# Chemistry of a Helical Minibinder on the Strand Face of a DUF4251 Domain

## The problem posed by the site

The target is a DUF4251 domain-containing protein from Capnocytophaga. The structures described here, like the verdicts on binding, come from computation and not from experiment. The site is a face of β-strands with its adjoining loops, and it is chemically mixed: greasy and aromatic side chains lie among lysines, arginines and acidic residues. A binder must cover the greasy parts without stranding the charged ones.

Target sequence: MKKNILKLFLLLTFTAIISQKIHSQEIDVVNRSGSLIVLPTFNNIMLAFTDENFVYNIMSKYNYSQKEGFLVARSDDYYAIKTSSNKLLFRCLPIDKVFFALALKDYQRYVSPSPEEYEGEDGVTYVFERKTNGMILSITLIINKLGGDIFVTINKDI

The binder is a 65-residue helical minibinder, and each variant below is compared with the current lead, the best design so far.

Starting binder sequence: MSKEDFLKELDKLVKKYEEAKKKAKGNPLKFLNYYFDLLEETQNLFMKYRDSVSKEDMSLLFKFF

In silico complex, binder last:
């Protein structure tokens, strides 16, 4: 019960600060070659942390399956998701410009308009961070030639 | 906190990622599980040194991804 109350408190705090209402249980998806792919939108990030039915819904409605502890899109391991109480990972192994463009735009809008940028040999890393109510929400968006990762952590601000 | 301290802690983390690569034996999802387990340590290292080291040095933290 304490973890569920904390998740609700964090969700309400973040959405209130960014003037975003908690929406319905609808998960943002896109059709890619006949598969429905869960998008890394800010709304889906919030649902992943706060909706106890998130995993059940994407498996039952969008045919994601579990492989090696990850949720993977049907017949396409390129789109994988893993979540825990304070961590979330989206992976898109082949480059999907729509996937990453939506993520970048959404995170600039709701988390930080001026993310820190770190350039590497094969790509770029963006770090979006927002501090509120003693917590730090951090989103790291890593884009390279092969594809990329989005990882989210929620930690106490000490 | 210094660049030397950061590089020392970074080296320990890089070794954990290299070990994870070996344990995964070319299975990308197995590697991704180890990677997921290390995300918190990676973020903690970032947060600990973000104000103490240059962007160039900090970018080394993200080379493994």
């Amino acid at each position: 019960m304490k973890k569920n109350i904390l998740k609700l408190f964090l969700l309400l705090t973040f959405t209130a600060i960014i003037s975003q209402k908690i929406h319905s249980q609808e998960i943002d998806v896109v059709n890619r070659s006949g598969s429905l792919i869960v998008l890394p939108t800010f709304n889906n990030i919030m649902l992943a942390f706060t909706d106890e039915n998130f995993v059940y819904n994407i498996m039952s409605k969008y045919n994601y399956s579990q492989k090696e502890g990850f949720l993977v899109a049907r017949s396409d391991d390129y789109y994988a998701i893993k979540t825990s109480s304070n961590k979330l990972l989206f992976r898109c192994l082949p480059i999907d410009k729509v996937f990453f463009a939506l993520a970048l735009k959404d995170y600039q809008r709701y988390v930080s308009p001026s993310p820190e940028e770190y350039e590497g040999e094969d790509g770029v890393t963006y770090v979006f961070e927002r501090k509120t109510n003693g917590m730090i929400l951090s989103i790291t968006l890593i884009i390279n030639k092969l594809g990329g990762d989005i990882f989210v952590t929620i930690n106490k601000d000490i | 906190m210094s660049k030397e301290d950061f590089l020392k802690e970074l080296d320990k983390l890089v070794k954990k990622y290299e070990e994870a690569k070996k344990k995964a034996k070319g299975n990308p999802l197995k590697f991704l599980n180890y990677y997921f387990d290390l995300l918190e340590e990676t973020q903690n290292l970032f947060m600990k040194y973000r104000d103490s080291v240059s962007k160039e040095d900090m970018s080394l933290l993200f080379k493994f991804f």

In the starting model, binder helix 2 supplies most of the contacts. Its L32 and F36 meet target residues F70, L89 and K87, its N33 hydrogen-bonds with E68 and K82, and its F46 touches Y118 and V127. Binder helix 3 places K55, M58 and F62 around the target's Y118, with K55 also in a salt bridge to E116. The C-terminal F65 rests on the target's I142.

## A20S + L32G

This variant joins A20S in helix 1 to L32G in helix 2, and its predicted affinity is lower than that of the starting design, which remains the current lead. Residue 20 has no steady target contact before or after. L32 lies against the target's F70, L89 and R91, whereas G32 only grazes F70 and R91. The likely reason is that glycine has no side chain to cover this greasy patch.

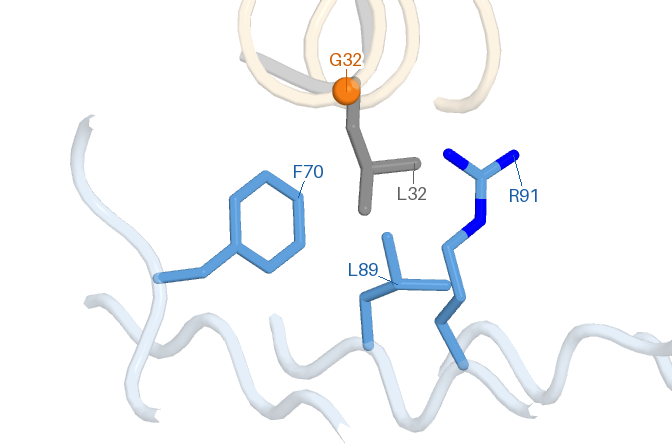
Close-up of L32G with target residues F70, L89 and R91; the old side chain is gray, the new one orange and the target's residues blue. The close-ups each come from a single predicted structure, whose polar contacts are dashed; a bond that most other predictions lack is treated as absent in the text.

## L39M + F46M

Here two helix 2 residues become methionine, L39M and F46M, and predicted binding is essentially unchanged; the starting design stays the lead. M39 keeps the target's F151 but trades K87 for T140. M46 keeps V127 and loses Y118, while the binder's K55 gains a hydrogen bond to the backbone of E117. Methionine is also nonpolar and fairly large, which may be why the model is indifferent.

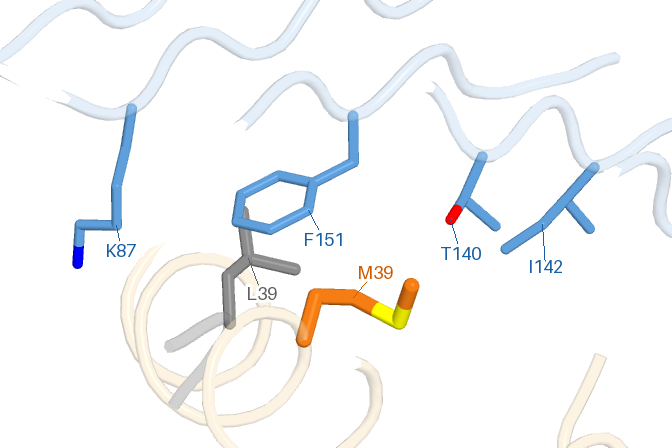
Close-up of L39M with target residues K87, T140, I142 and F151.

## E40R + Q43H

The variant carries E40R and Q43H, one helical turn apart in helix 2, and is far less likely to bind, by the model. It is set aside. E40 hydrogen-bonds to the target's N86 and lies along K87; R40 keeps N86 and adds N155. H43 swaps a hydrogen bond with S138 for one with N155. The contact count does not explain the drop, but putting a positive charge where an acid sat near K87 may contribute.

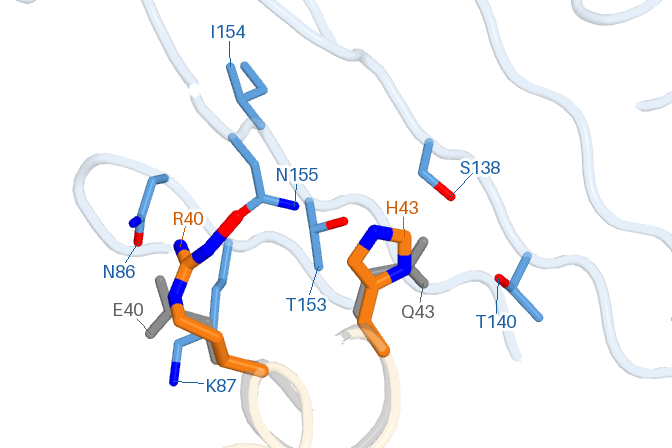
Close-up of E40R and Q43H with target residues including N86, K87, S138 and N155.

## Q43R + F46Y + F62Y

Three mutations arrive together, Q43R and F46Y in helix 2 and F62Y in helix 3, and the combination is predicted to boost binding. It becomes the current lead. R43 leaves S138 and hydrogen-bonds to the target's T153 and N155. Y46 retains Y118 and V127, and Y62 retains Y118 and T125 while adding V127. Elsewhere, the binder's unchanged Y35 gains a hydrogen bond to D149. Tyrosine keeps the aromatic ring at both positions, which probably preserves those contacts, but nothing here shows which mutation brings the gain.

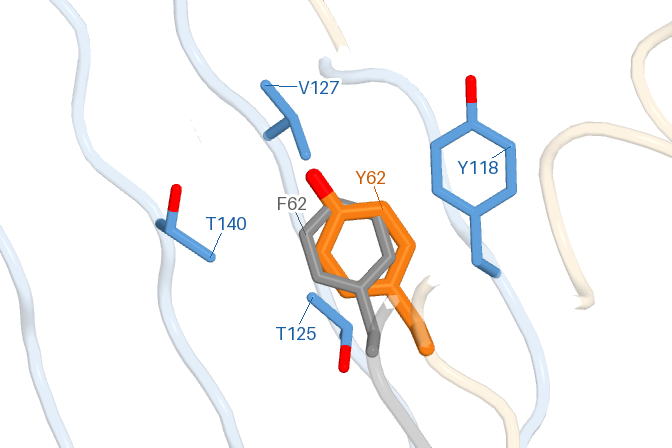
Close-up of F62Y with target residues Y118, T125, V127 and T140.

## L32Y + Y35F + F36A

This variant changes three helix 2 residues, with L32Y, Y35F and F36A, and its predicted binding is far weaker; the lead holds. Y32 finds new partners in the target's L93, N144 and L146, but loses F70 and L89. F35 gives up the hydrogen bond to D149. F36 spans K82, K87, L88, L89 and F151, while A36 only grazes F70, L89 and R91. Alanine is probably too small to replace that phenylalanine, though the three effects cannot be separated.

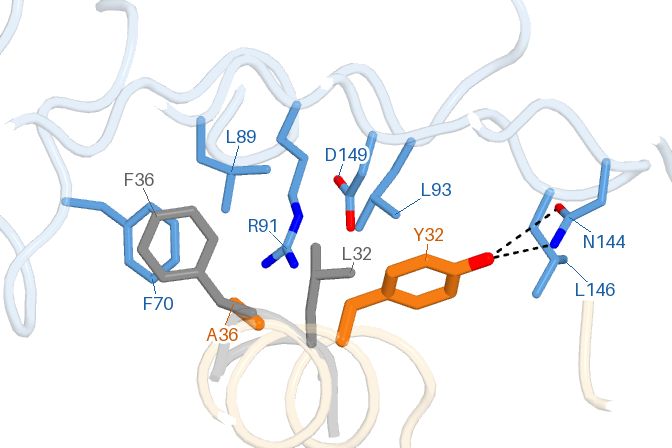
Close-up of L32Y and F36A, with the old binder laid onto the new pose and target residues including F70, L89, R91 and N144.

## S59K + F65L

With S59K in helix 3 and F65L in the C-terminal loop, the complex is predicted to be destabilized, and the lead is kept. S59 sits against the target's Y118, but K59 makes only slight contact there and with E119. L65 likewise touches I142 more weakly than F65 does, and the binder's K63 loses a backbone pairing with E121. Leucine is smaller than phenylalanine and has no ring, which may account for the thinner contact at I142.

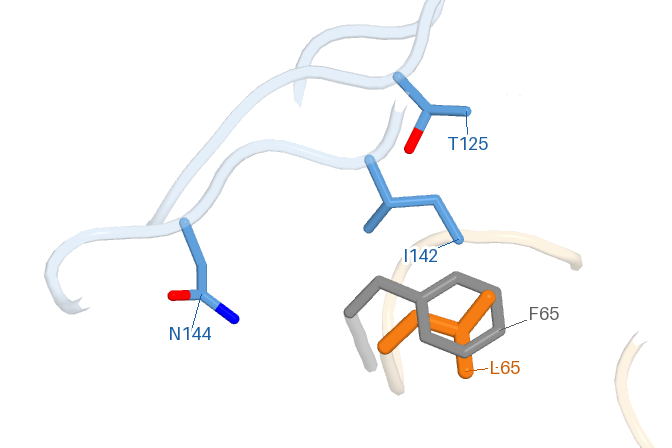
Close-up of F65L with target residues T125, I142 and N144.

## F36R + M58R

F36R in helix 2 and M58R in helix 3 each introduce an arginine, and together they are predicted to diminish binding severely. The lead is unchanged. R36 keeps only F70 and K82 as neighbors, and its charge lies close to the like charge of the target's K82. R58 forms a salt bridge with E116, but the binder's K55 loses its own bridge to that residue. Repulsion at K82 is a plausible part of the cost.

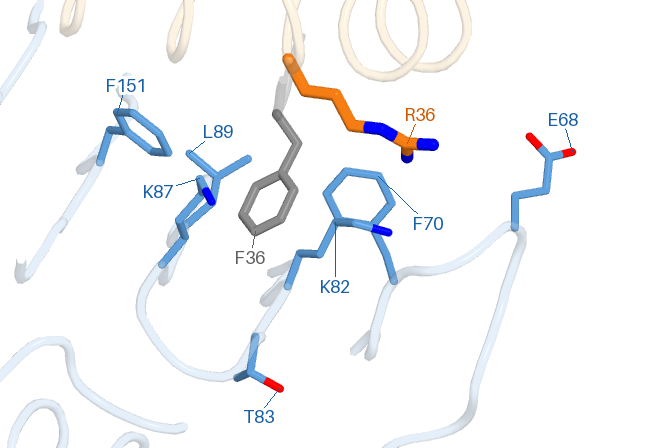
Close-up of F36R with target residues including F70, K82, K87, L89 and F151.

## L39E + Y62Q

Combining L39E in helix 2 with Y62Q in helix 3 gives a variant whose predicted affinity is far lower, so the lead stands. E39 still touches the target's F151 but not L89. Q62 loses Y118 and V127, turning instead to G120, V124 and hydrogen bonds with T125. Y35 also loses its contact with D149. Glutamine has no aromatic ring to offer Y118, a likely handicap, although the share due to L39E is unknown.

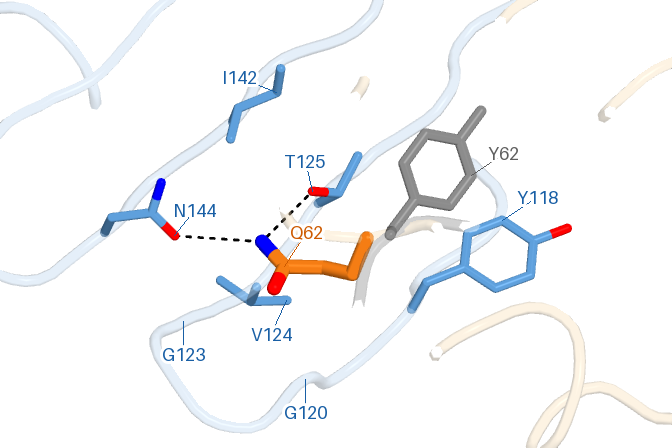
Close-up of Y62Q with target residues including Y118, G120, V124 and T125.

## L32R + Y46F

The pair L32R and Y46F, both in helix 2, is much less likely to bind, by the model, and is not carried forward. F46 keeps the contacts of Y46 with the target's Y118 and V127. R32 gains a salt bridge with D149 and a hydrogen bond to the backbone of G148, yet it loses F70 and L89 and sits near R91. Nearby, L29 lets go of K67 and E68. Like charges at R32 and R91 may be working against the new salt bridge.

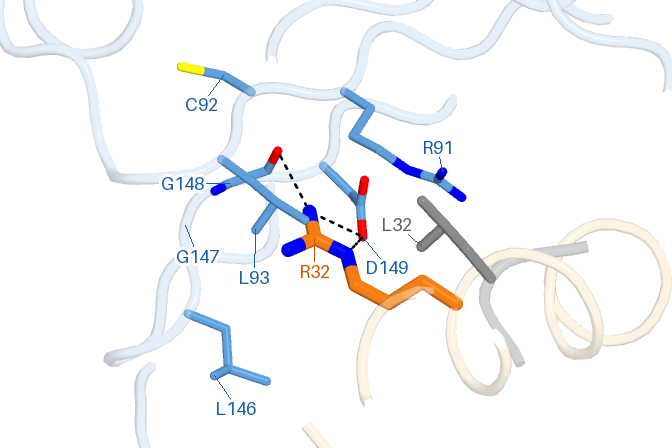
Close-up of L32R, with the old binder laid onto the new pose and target residues including R91, L146, G148 and D149.

## L32P + N33Q + L39H

L32P, N33Q and L39H all fall in helix 2, and this variant is predicted to destabilize the complex strongly; the lead remains. P32 has only marginal contact with the target's F70 and R91. Q33 keeps the hydrogen bond to K82 but not the one to the backbone of E68. H39 holds L89 and F151 and adds a hydrogen bond to D149. Proline fits poorly within a helix, which could underlie part of the loss.

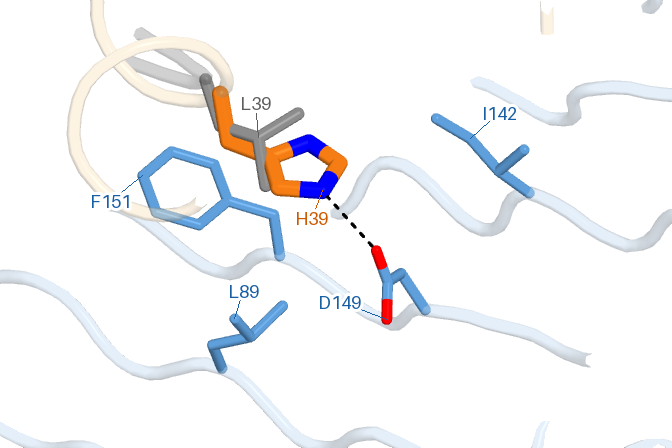
Close-up of L39H with target residues L89, I142, D149 and F151.

## Y35M + F65L

Y35M in helix 2 joins F65L in the C-terminal loop, and predicted binding is far weaker than the lead's. The lead is retained. L65 still rests on the target's I142. M35 moves to F151, giving up R91 and the hydrogen bond to D149, and the binder's D37 and E40 both lose salt bridges with K87. Methionine lacks the hydroxyl group of tyrosine, a probable reason for the lost bond to D149.

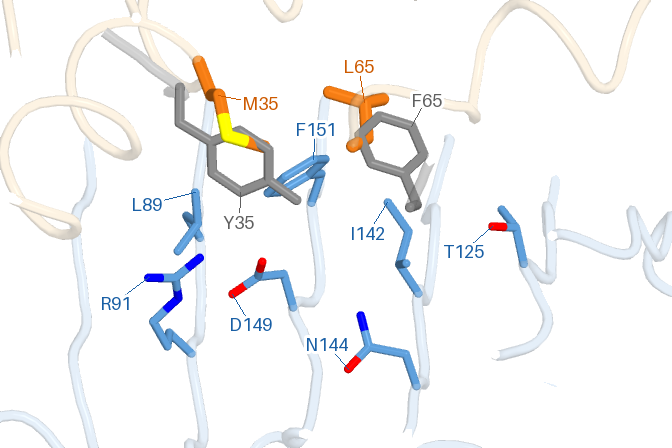
Close-up of Y35M and F65L with target residues including R91, I142, D149 and F151.

## L32V + K55Y

This variant pairs L32V in helix 2 with K55Y in helix 3, and its predicted affinity is far lower; the lead does not change. V32 still reaches the target's F70 and R91 but no longer L89. Y55 keeps Y118 and the hydrogen bond to the backbone of E117, but the salt bridge with E116 is gone. Tyrosine carries no positive charge to pair with that acid, one likely cost among others.

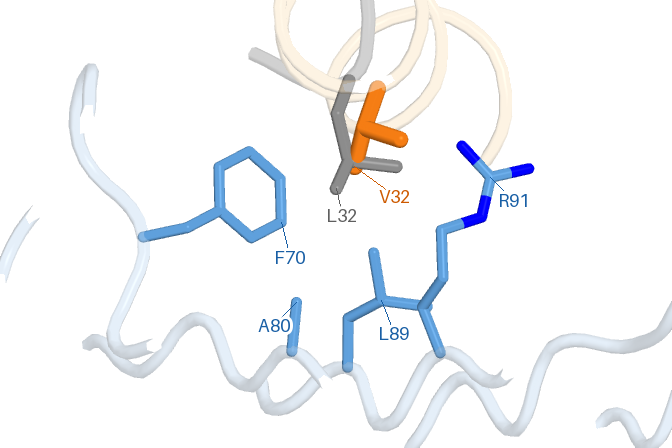
Close-up of L32V with target residues F70, A80, L89 and R91.

## F36Q + Y62F

F36Q in helix 2 and Y62F in helix 3 are combined here, and the model expects binding to be greatly diminished. The lead carries on. F62 touches the same target residues as Y62: Y118, T125 and V127. Q36, however, keeps only L89 and F151, losing K82, K87 and L88. The contacts therefore point toward position 36, where a polar chain probably suits the greasy surroundings poorly, but the pairing does not prove it.

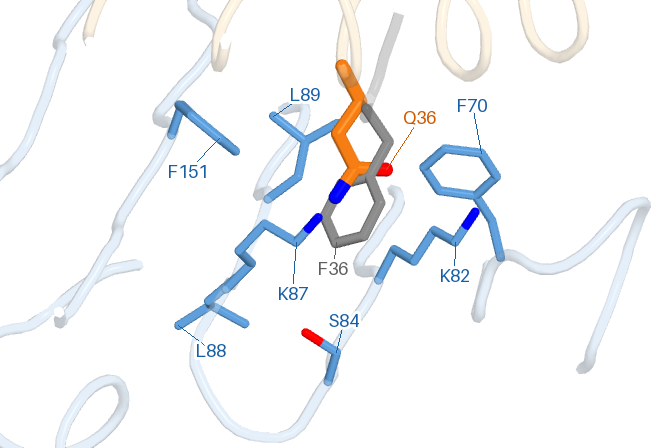
Close-up of F36Q with target residues including K82, K87, L88, L89 and F151.

## L32E + M58Y

L32E in helix 2 is tested with M58Y in helix 3, and the variant is far less likely to bind, by the model. It is dropped. E32 gains a hydrogen bond to the target's Y78 and stays near R91, but leaves F70 and L89. Y58 has no steady target contact, where M58 rested on Y118. Y35 also loses D149. A charged glutamate is probably a poor substitute for leucine beside F70 and L89.

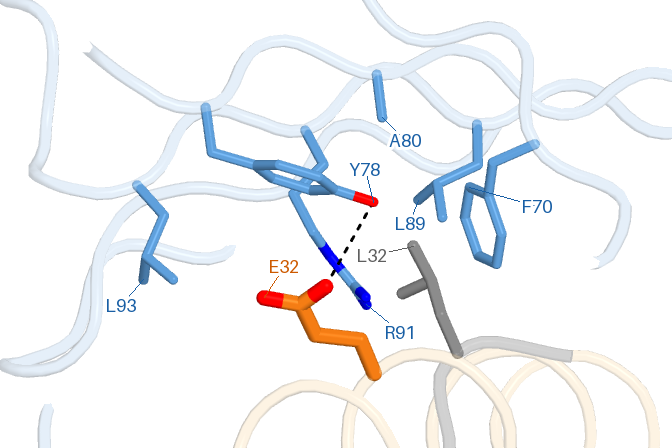
Close-up of L32E with target residues including F70, Y78, L89 and R91.

## E40R + M58K

E40R in helix 2 and M58K in helix 3 are predicted to weaken binding drastically, and the lead is kept. In the lead, E40 forms a salt bridge with the target's K87 and also touches F151, while M58 covers Y118. For the variant, the model does not settle on a reliable arrangement, so its new contacts cannot be read. Exchanging an acid for a base opposite K87 is a reasonable suspect.

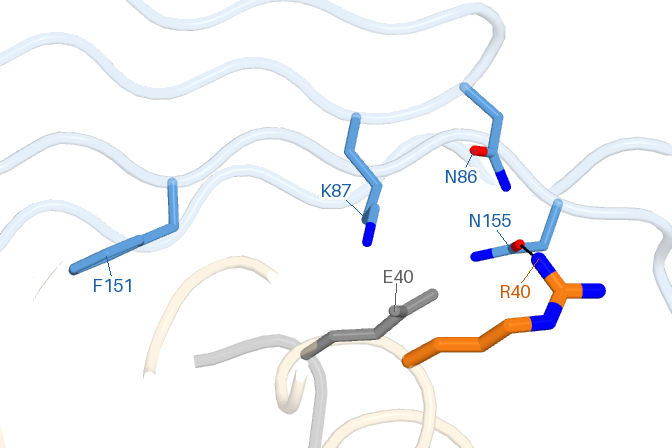
Close-up of E40R with target residues N86, K87, F151 and N155.

## E40R + R43S

E40R and R43S, both in helix 2, yield a variant with far lower predicted affinity, and the lead stays in place. R40 hydrogen-bonds to the target's N155 but forfeits the salt bridge with K87 and the contact with F151. S43 keeps T153 and loses N155. The binder's Y35 also lets go of D149. The lost charge pairing at K87 again offers a likely, partial explanation.

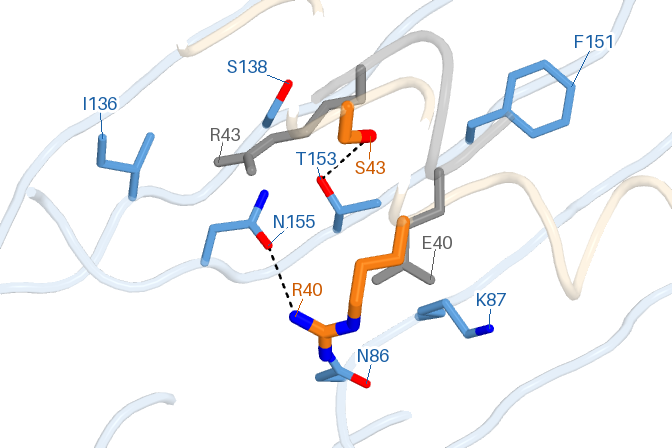
Close-up of E40R and R43S with target residues including K87, F151, T153 and N155.

## L32V + L39I

Two conservative helix 2 mutations, L32V and L39I, are predicted to destabilize the complex severely; the lead survives. V32 touches the same target residues as L32: F70, L89 and R91. I39 keeps F151 and exchanges L89 for T153. Farther along the helix, N33 loses its hydrogen bond to the backbone of E68, and Y35 loses its bond to D149. These direct swaps look mild, and the contacts do not explain why the rest of the helix fares so badly.

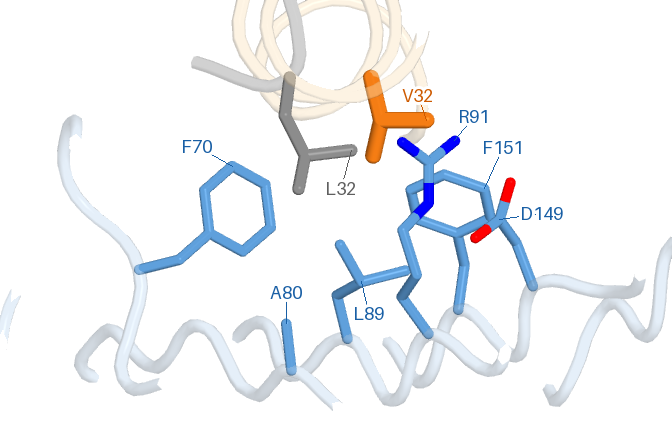
Close-up of L32V with target residues including F70, L89, R91 and F151.

## P28D + L29F

P28D and L29F change neighboring residues at the start of helix 2, and predicted binding is stronger. This variant becomes the current lead. P28 has no steady target contact, whereas D28 hydrogen-bonds to the target's Y78. L29 touches K67, E68, V72 and D77; F29 keeps the first three and reaches F70 and Y78 in place of D77. The larger aromatic side chain probably covers more of this greasy edge, but the gain belongs to the pair.

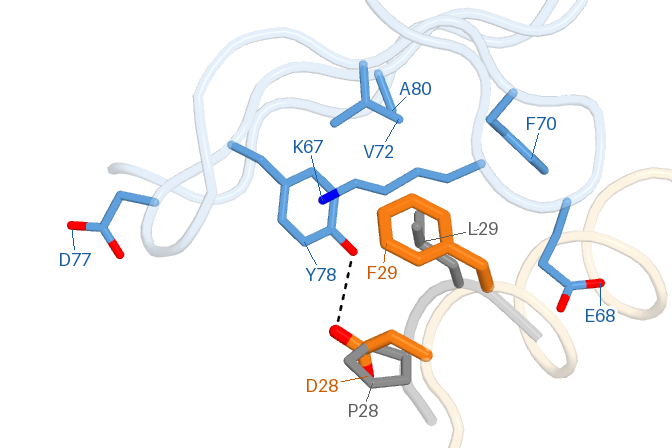
Close-up of P28D and L29F with target residues including K67, F70, V72 and Y78.

## F36M + D37H

F36M and D37H, adjacent in helix 2, give a variant with lower predicted affinity, and the lead is not replaced. M36 retains the target's K82, K87, L88, L89 and F151 but loses T83 and S84. D37 forms a salt bridge with K87, while H37 has no steady target contact. Losing that acidic partner for K87 is a likely reason, though the change at position 36 may share the blame.

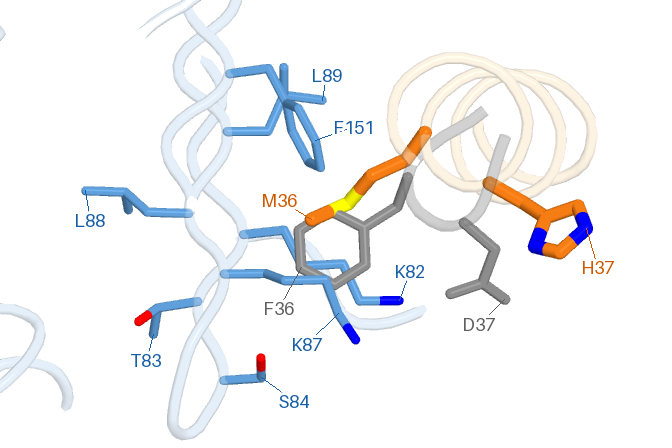
Close-up of F36M and D37H with target residues including K82, S84, K87, L89 and F151.

## The overall best design

The best design is the P28D + L29F variant, which also carries Q43R, F46Y and F62Y. Its predicted binding is far stronger than that of the starting design, and its modelled interface is confident.

Final binder sequence: MSKEDFLKELDKLVKKYEEAKKKAKGNDFKFLNYYFDLLEETRNLYMKYRDSVSKEDMSLLYKFF

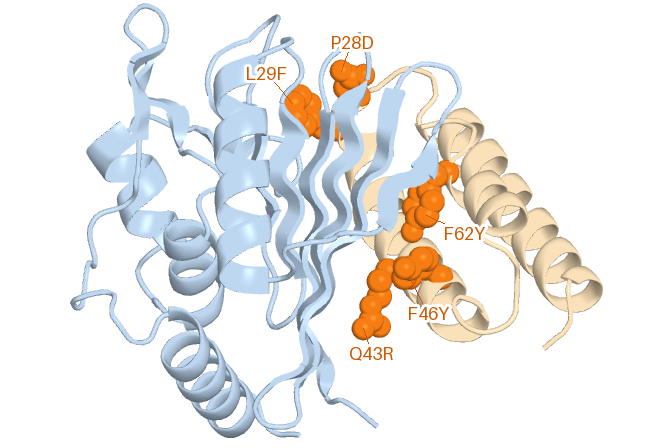
The whole final complex, with the target in pale blue, the binder in pale orange and the side chains that differ from the start as orange spheres.

## What this target wants from a binder

The predictions favor a helix with a nonpolar spine. At binder position 32, leucine beside the target's F70 and R91 outranks every replacement tried: glycine, tyrosine, arginine, proline, valine and glutamate. At position 36, phenylalanine does better than alanine, arginine, glutamine or methionine across the K82, K87, L89 and F151 surface. All of these came with other mutations, so the repeated pattern is stronger evidence than any single variant.

Around that spine, the predictions favor matched charges. Acids at binder positions 37 and 40 suit the target's K87; arginine at 40 accompanies a large drop each time it appears. K55 suits E116, and Y35 suits D149 through its hydrogen bond. Near Y118, aromatic residues at 46 and 62 and methionine at 58 belong to the best design, although no variant isolates them. F65 against I142 is also favored over leucine.

At the start of helix 2, D28 and F29 are favored as a pair near Y78 and F70. R43 comes with the first improvement, again in company. Position 39 seems more tolerant, since methionine there, alongside F46M, leaves the prediction level.

What the predictions disfavor is a polar or charged side chain replacing the greasy ones at 32 and 36, or a positive charge facing K87. New hydrogen bonds and salt bridges do not reliably compensate for lost nonpolar cover. Whether any of these designs binds in reality remains unknown.